# Mutating a minibinder against holo-[acyl-carrier-protein] synthase

The surface covered by this binder was a stretch of β-sheet and the helices beside it, on holo-[acyl-carrier-protein] synthase from Thermoanaerobacter sp. The binder was a 65-residue miniprotein with two helices and two strands.

Target sequence: MELFVGTDIVEVERIKKAFDANSKFLERLFTQKEIEYFNSKRMKLPHIAGFFSAKESISKVLGTGISGFSWKDIEICHDEKGAPAVILKGKAKNIADKKGIRDIKLSISHTKTYAISCAIAIGGEKNDSADLKTDERS

Starting binder: MDEAMEDLLSRPDYATIILTVRSDGSVSPFVEFSPDSDPELDEAAERLGRQAADLLREFLREIAQ

This is the structural model for those sequences.
């Protein structure tokens, strides 16, 4: 059993500067589903900064930082209770599988000027790569 | 990629968070800040430490079942 932790704090102003300066900011960093979610909820930049921060935290859980895969390999979503959750794709999923990571817990919030996030996962050697697509029928 | 995007993607670390798990199952966060005290940044980092501890407690409780 191994414990993986990733945390991140980002100034909302840095997100705003990048958003204002880059017409493709959202489509470079976020999946189509995430962008549709932002639009459907009319999310403001502080909340979008939270999603960015979450991807940073998850990339630290995976141990590579974001340089090992695409930003879109990490998709932030919400479960039926409204809590944040994550779907891993592509290289990010392969890294998680190799670490035996089956579940990632995620928390996102913000202050007036900062977005913050924390991701925690447990992995292990008893390599059971089938568990990452987990559903809960028992 | 322009300057604002590069700045966003290469920003420095703000804080270190240490989680201590004790034999009684308790989790205590400790946050070590980067330089230049900013009360709002300090508050964000403290909140983050508590959130991390809460997530870890939740995870440990679920595994014990």
């Amino acid at each position: 059993m191994e414990l993986f932790v990733g945390t991140d704090i980002v100034e909302v102003e840095r997100i705003k500067k990048a958003f204002d300066a880059n017409s493709k900011f959202l489509e470079r960093l976020f999946t189509q589903k995430e962008i549709e979610y932002f639009n459907s909820k009319r999310m403001k930049l502080p909340h979008i900064a939270g999603f960015f921060s979450a991807k940073e935290s998850i990339s630290k859980v995976l141990g590579t930082g974001i340089s090992g895969f695409s930003w879109k390999d990490i998709e932030i979503c919400h479960d039926e209770k409204g809590a944040p959750a994550v779907i891993l794709k592509g290289k990010a999923k392969n890294i998680a599988d190799k670490k035996g990571i089956r579940d990632i817990k995620l928390s996102i919030s913000h202050t007036k000027t900062y977005a913050i996030s924390c991701a925690i996962a447990i992995g292990g050697e008893k390599n059971d790569s089938a568990d990452l697509k987990t559903d809960e029928r028992s | 990629m322009d300057e604002a995007m590069e700045d966003l993607l290469s920003r420095p670390d703000y804080a270190t968070i240490i989680l201590t798990v004790r034999s009684d199952g308790s989790v205590s966060p400790f946050v070590e800040f980067s330089p230049d005290s900013d009360p709002e940044l300090d508050e964000a980092a403290e909140r983050l430490g508590r959130q991390a501890a809460d997530l870890l407690r939740e995870f440990l409780r679920e595994i014990a079942q």

Every structure and effect described here came from computational prediction and scoring of the interface, with nothing measured. A script chose the mutations, and each trial was built on and compared with the parent, meaning the best design up to that point. Mutated residues always belong to the binder, and the residues they touched belong to the target.

## Trial 1: Q51->M and I63->L

Both mutations fell in the binder's second helix. The starting design had no reliable placement on the target, so Q51 and I63 had no contacts to compare against.

The pair was predicted to boost binding and became the parent. M51 lay across target strand residues S107, I108, S109, I116 and S117, while L63 rested against I122. Methionine is about as long as glutamine but lacks the polar amide, which probably suited a shallow patch of serines and isoleucines. Either mutation could have supplied the gain.

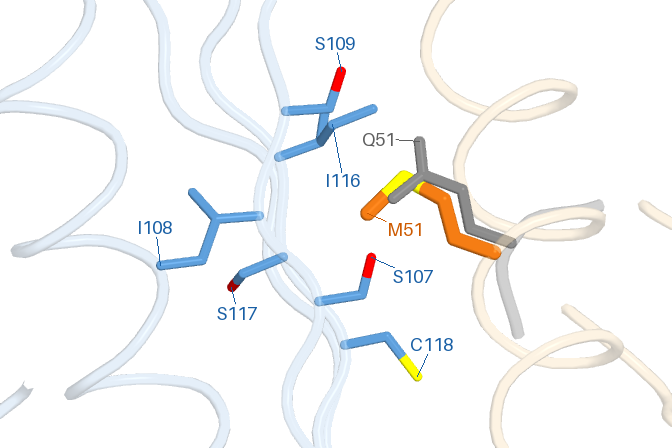
Q51->M beside target S107, I108, S109 and I116, with the old side chain in gray, the new one in orange and target residues in blue. The close-ups each come from a single predicted structure, whose polar contacts are dashed; only those that persist from model to model count as bonds in the text.

## Trial 2: L9->F and A52->E

L9, in the first helix, sat against the target aromatics F52 and W71. The binder's A52, in the second helix, touched C118.

These mutations were expected to hurt, and the parent stayed. The binder could no longer be placed with confidence. A glutamate may have been too large and too charged for the space beside C118, or phenylalanine may have crowded the aromatic patch.

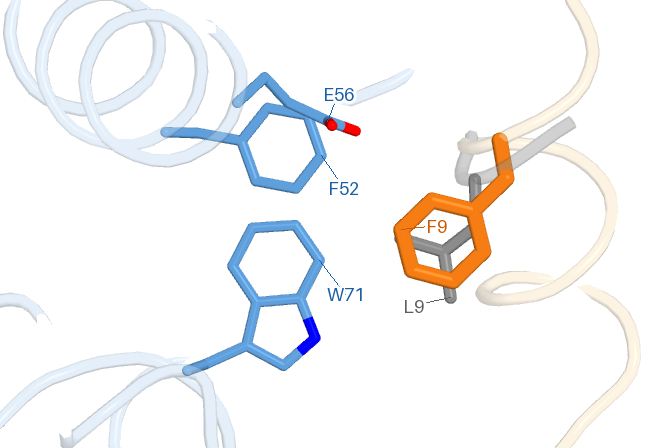
L9->F with target F52, E56 and W71.

## Trial 3: L48->H and F59->V

Two hydrophobic residues of the second helix changed. L48 had nestled among target T7, I9, I116, S117 and C118, and F59 had covered K105, I120, A121 and I122.

Predicted binding diminished sharply, so the pair was dropped. No dependable arrangement of the complex remained. Histidine's polar ring plausibly fitted poorly into leucine's largely nonpolar site, although this trial alone could not separate that from the smaller side chain at 59.

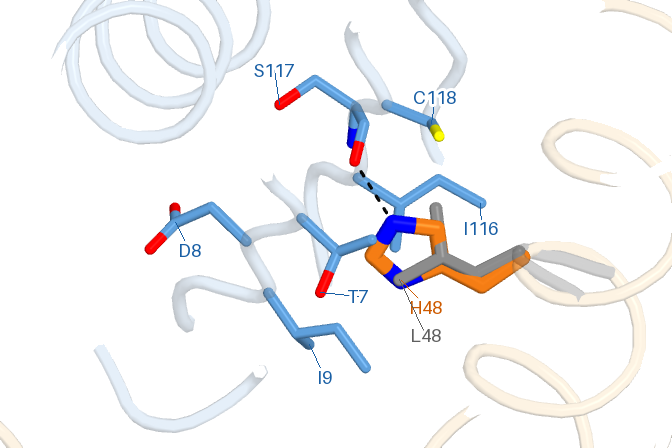
L48->H among target T7, I9, I116 and C118.

## Trial 4: A4->D and R47->L

A4, in the first helix, lay against target K17 and A18. R47, in the second, hydrogen-bonded to S109 and the backbone of H110 and leaned on I116.

The combination was predicted to diminish binding and was not kept. Its position on the target was too uncertain to read contacts from. Placing a charge at a close alanine contact could have been costly, as could exchanging arginine for leucine beside polar groups.

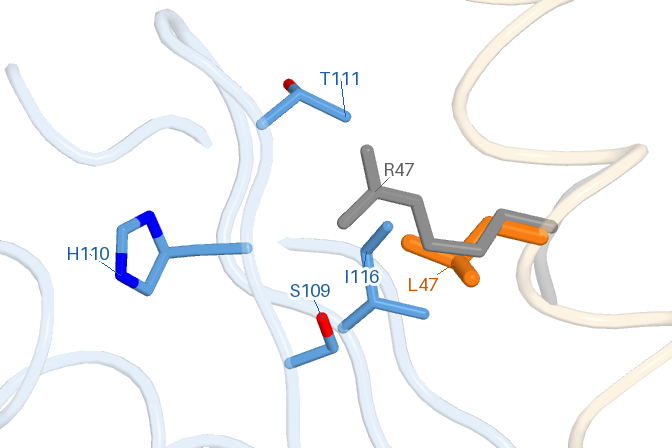
R47->L with target S109, H110, T111 and I116.

## Trial 5: R47->I

Here R47 changed alone, from the same contacts with target S109, H110 and I116.

Isoleucine was expected to hurt, which left the parent in place. Again the binder had no trustworthy placement. Isoleucine branches at its β-carbon and may have sat awkwardly at this point in the helix. Losing the hydrogen bonds may also have mattered in this parent, but one substitution could not establish that arginine was required.

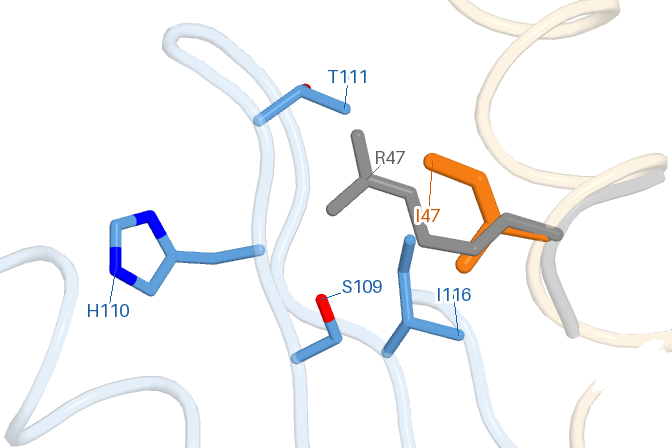
R47->I with target S109, H110, T111 and I116.

## Trial 6: M51->A and L63->R

M51 spanned the target strands at S107 to S109, I116 and S117. L63, near the end of the same helix, touched I122.

Replacing them was predicted to diminish binding, so both were retained. The variant had no well-defined docking position. Alanine would have left most of methionine's patch uncovered, and arginine would have brought a charge up to an isoleucine, so either could have been responsible.

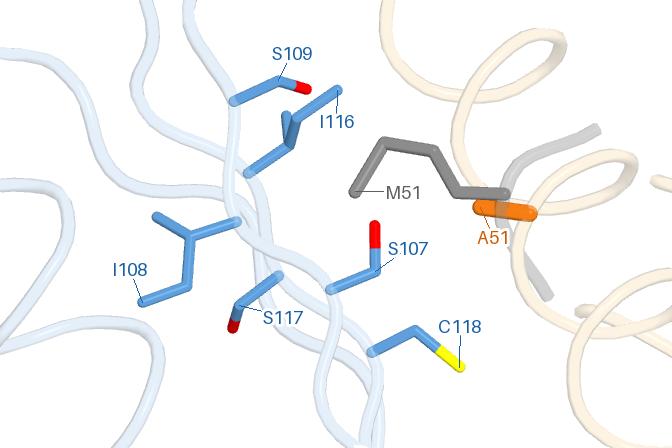
M51->A beside target S107 to S109 and I116 to C118.

## Trial 7: L19->F and L56->V

L19, on the binder's first strand, had no consistent contact with the target. L56, in the second helix, met target I120.

This pair was expected to hurt and was discarded, with no reliable complex to inspect. Valine is shorter than leucine and less comfortable in a helix, so it may have fallen short of I120. A bulkier residue at 19 might also have disturbed the binder's own fold.

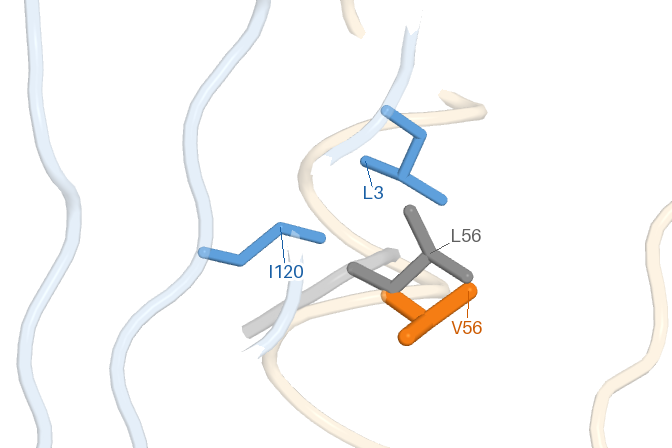
L56->V with target L3 and I120.

## Trial 8: M1->D and L48->E

The binder's N-terminal M1 only grazed target R28, whereas L48 was surrounded by T7, I9, I116, S117 and C118.

The two acidic replacements were predicted to diminish binding, and neither was kept. The binder's placement became uncertain. Burying a carboxylate between isoleucines is expensive, which made position 48 the likelier cause. That agreed with the histidine trial, though L48 was not mutated alone in either.

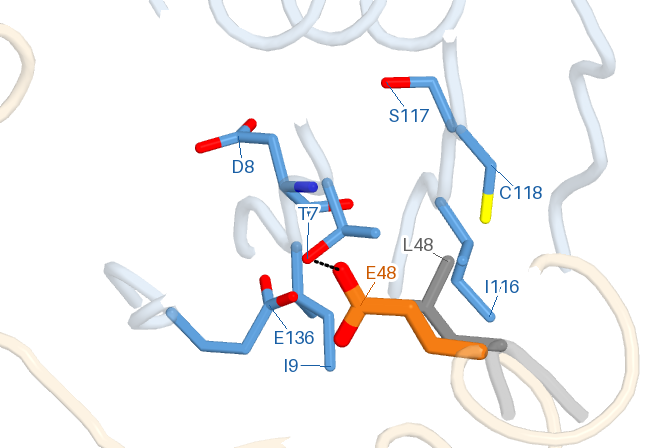
L48->E among target T7, D8, I9, I116 and C118.

## Trial 9: L41->F

L41, near the start of the second helix, contacted target I9 and Y114.

This single mutation was expected to help and was carried forward. F41 touched the same two residues, so its larger ring probably filled the site better. Elsewhere, binder M5 gained contact with target L29, and the backbone of binder S10 hydrogen-bonded to target R14. Binder A4, R11 and Y14 lost their respective contacts with target K17, R14 and I9, suggesting a small shift in how the binder sat.

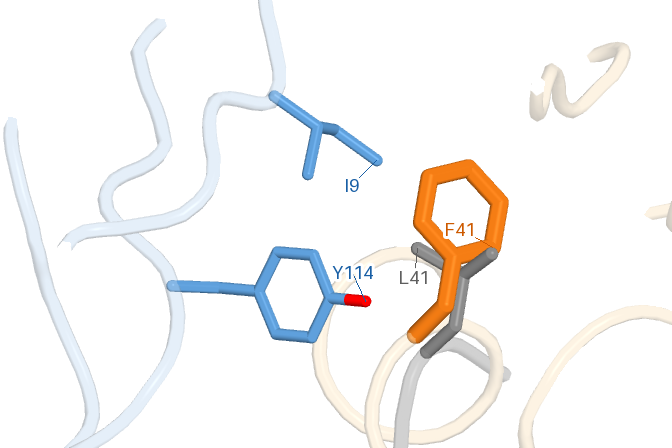
L41->F with target I9 and Y114.

## Trial 10: A15->Y and F33->T

A15 and F33 lay on the binder's first and second strands, and neither made steady contact with the target.

Together the mutations were predicted to boost binding, and both entered the parent. Y15 hydrogen-bonded to the backbone of target T7 and D8 and to the T7 side chain, while lying against T7 and I9. T33 stayed out of the interface. Binder S10 also gained a hydrogen bond to target R14, and binder E40 met target T113.

Tyrosine seemed the likelier contributor, since its ring could cover nonpolar surface while its hydroxyl reached polar groups on the strand. An effect of T33 through the fold remained possible.

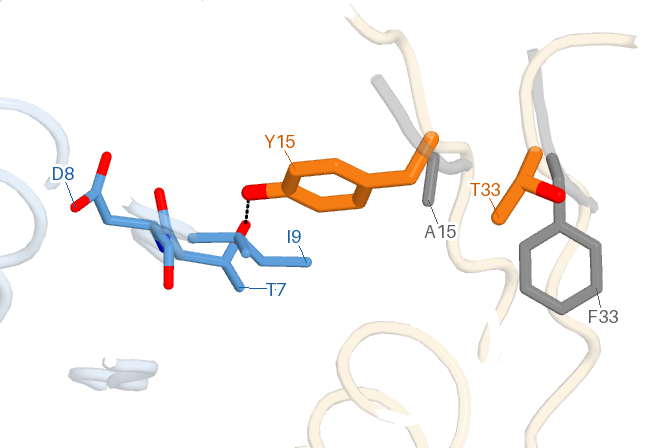
A15->Y and F33->T, with target T7, D8 and I9.

## Trial 11: M1->L and R47->A

In this parent, binder M1 rested on target N22. R47 hydrogen-bonded to S109 and touched I116.

Predicted binding was essentially unchanged, and the parent stayed. L1 had no regular partner, and A47 only brushed I116. Binder M51 gained target C118, while binder S10 lost its hydrogen bond to target R14 and binder L55 lost target S107. Arginine's bond to S109 therefore looked dispensable here, perhaps because F41 and Y15 now helped hold the binder in place.

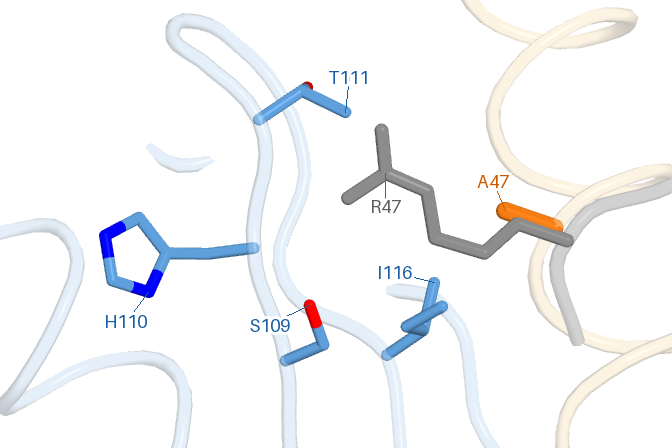
R47->A with target S109, H110, T111 and I116.

## Trial 12: D13->K and F59->V

D13, in the loop after the first helix, had no stable target partner. F59 lay against target L3, K105 and I122.

The pair was expected to help and became the new parent. K13 formed a salt bridge with target E11 and a hydrogen bond to Y114. V59 contacted K105, I120 and I122, and binder L55 picked up target A119.

Swapping a negative charge for a positive one near E11 offered a plausible explanation, though it was not isolated. Valine was evidently acceptable at 59 in this setting, which pointed toward L48->H as the main problem in trial 3.

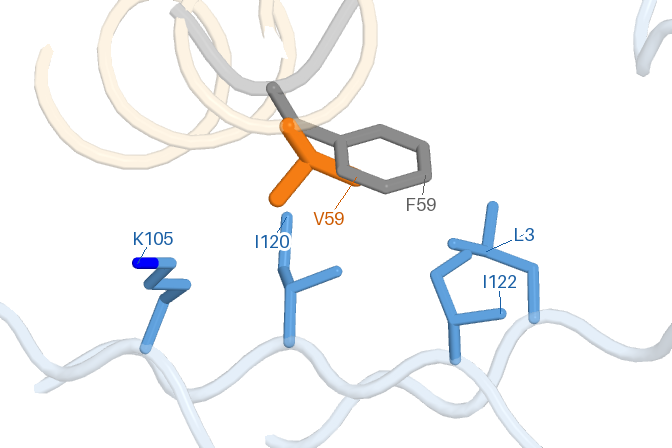
F59->V with target L3, K105, I120 and I122.

## Trial 13: D24->N and R47->Y

D24 sat in a loop without steady target contact, while R47 still engaged target S109 and I116.

The mutations were expected to make little difference and were not adopted. N24 also found no partner. Y47 kept a hydrogen bond to S109 and lay against S109 and I116, apparently doing much the same job as arginine. Binder A52 gained target C118, while binder M51 and L55 lost target S109 and S107, respectively.

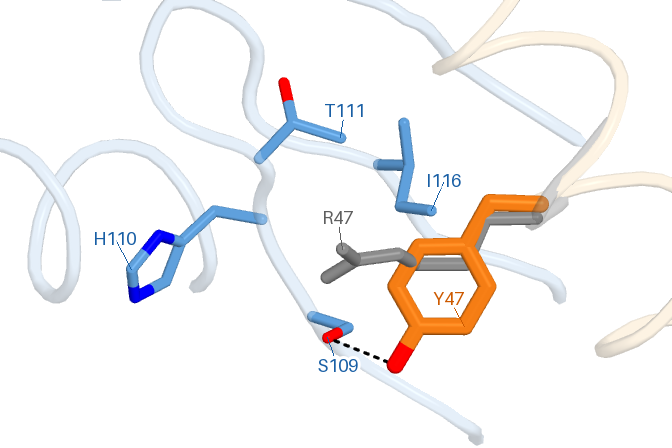
R47->Y with target S109, H110, T111 and I116.

## Trial 14: L9->K and R22->N

L9 touched target W71, and R22, on the first strand, had no lasting target contact.

Modelled binding stayed about level, so the parent was retained. K9 only skimmed target R14 and I66, and the binder's N22 remained off the interface. Binder L8 gained target A18, and binder P12 lost target R14. Leucine thus seemed unnecessary at 9 in this parent, and the flexible lysine may have kept its charge in solvent.

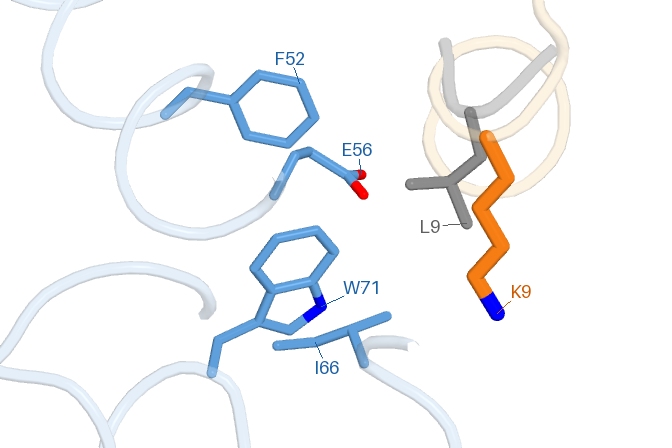
L9->K with target F52, E56, I66 and W71.

## Trial 15: D24->I and E40->R

Loop residue D24 again had no regular partner. E40, early in the second helix, hydrogen-bonded to target T113 and lay against T113 and Y114.

This pair was expected neither to help nor to hurt, and it was left behind. I24 made no steady contact, while R40 kept both neighbors but lost the hydrogen bond. Binder A52 gained target C118, and binder L55 lost target S107. Tolerance of a charge reversal suggested that the sign of the charge mattered little at 40.

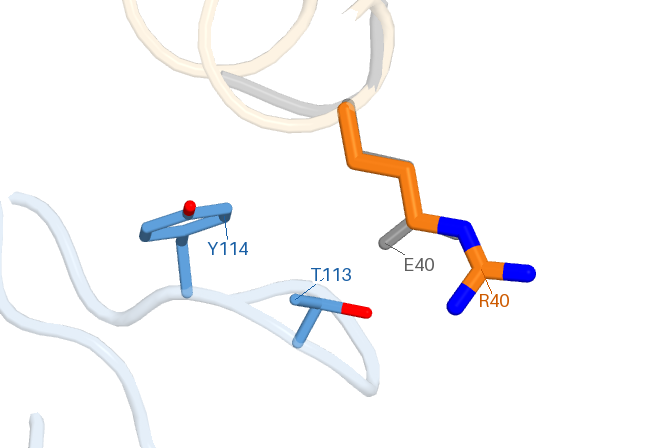
E40->R with target T113 and Y114.

## Trial 16: E40->W and R47->Q

Both original residues made hydrogen bonds, E40 to target T113 and R47 to S109. E40 also rested on T113 and Y114, and R47 on I116.

The mutations were predicted to boost binding and were carried forward. Both hydrogen bonds disappeared, but W40 spread across target E11, T113 and Y114. Q47 made only glancing contact with Y114 and I116. Binder E43 now touched and hydrogen-bonded to target Y114, and binder A44 reached target I9. In exchange, binder R11 lost its bond to the target I9 backbone and its contact with V10, and binder P12 lost target R14.

The broad indole ring may have seated this end of the helix more closely, although glutamine could have contributed to the shift.

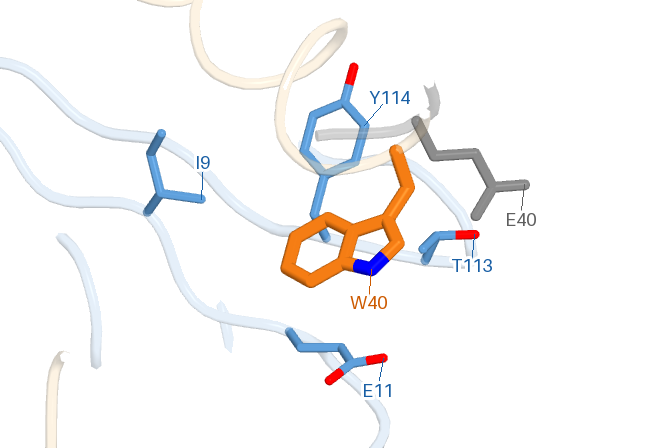
E40->W with target I9, E11, T113 and Y114.

## Trial 17: Y15->D and W40->R

Y15 hydrogen-bonded to target T7 and D8 and covered T7 and I9. W40 lay over E11, T113 and Y114.

Exchanging both for charged residues was expected to hurt severely, and the parent stood. D15 merely grazed target E136, and R40 scarcely reached T113 and Y114. Binder E43 lost target Y114, and binder A44 lost target I9. New contacts from binder R11, F41 and Q47 to target R14, Y114 and S109, respectively, did not compensate.

Since arginine had been tolerated in place of glutamate at 40, losing tyrosine probably explained a good part of the drop, but losing tryptophan could have added to it.

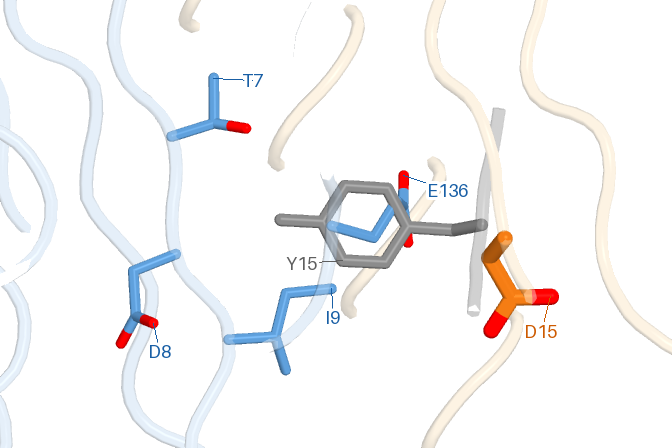
Y15->D with target T7, D8, I9 and E136.

## The final design and what the target favored

The best design came from trial 16, and its predicted binding was far better than that of the start, with a confidently modelled interface. It carried D13->K, A15->Y, F33->T, E40->W, L41->F, R47->Q, Q51->M, F59->V and I63->L.

Final binder: MDEAMEDLLSRPKYYTIILTVRSDGSVSPFVETSPDSDPWFDEAAEQLGRMAADLLREVLRELAQ

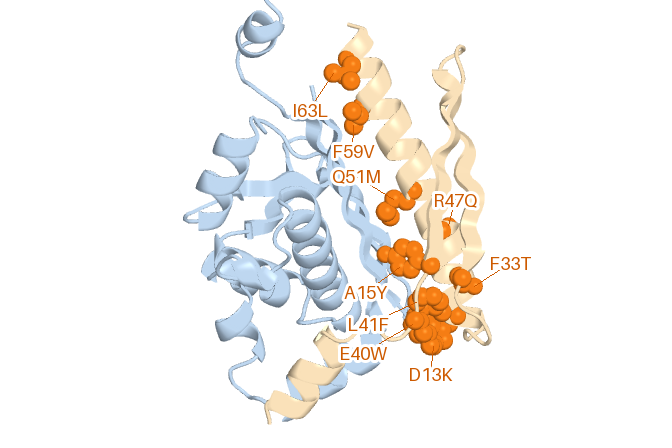
The whole final complex, with the target in pale blue, the binder in pale orange and side chains that differ from the start as orange spheres.

The predictions favored a long hydrophobic helix face laid across the target's sheet. Binder W40, F41 and A44 covered the region around target I9 and Y114, L48 and M51 filled the middle around target I116, and L55, L56, V59 and L63 continued toward target I120 and I122. Aromatic rings suited positions 40 and 41, while leucine, methionine and valine served from 48 onward. Tyrosine at binder position 15 added both ring contact and hydrogen bonds to a target strand. On the first helix, binder M5, L8 and L9 shared the patch formed by target F25, L29, F52 and W71.

Complementary charges bordered this core. In the final model, binder D7 paired with target R14, binder R11 with target D8 and E56, and binder E62 with target K105, though none was tested by mutation. The salt bridge first made by binder K13 was no longer among the final contacts.

Binder positions 24 and 47 accepted varied side chains in later parents, although isoleucine at 47 was disfavored earlier. Mostly on the evidence of paired mutations, the predictions argued against polar or charged residues at 48, 52 and 63, against shortening 51 or 56, and against trading the aromatics at 15 and 40 for charges.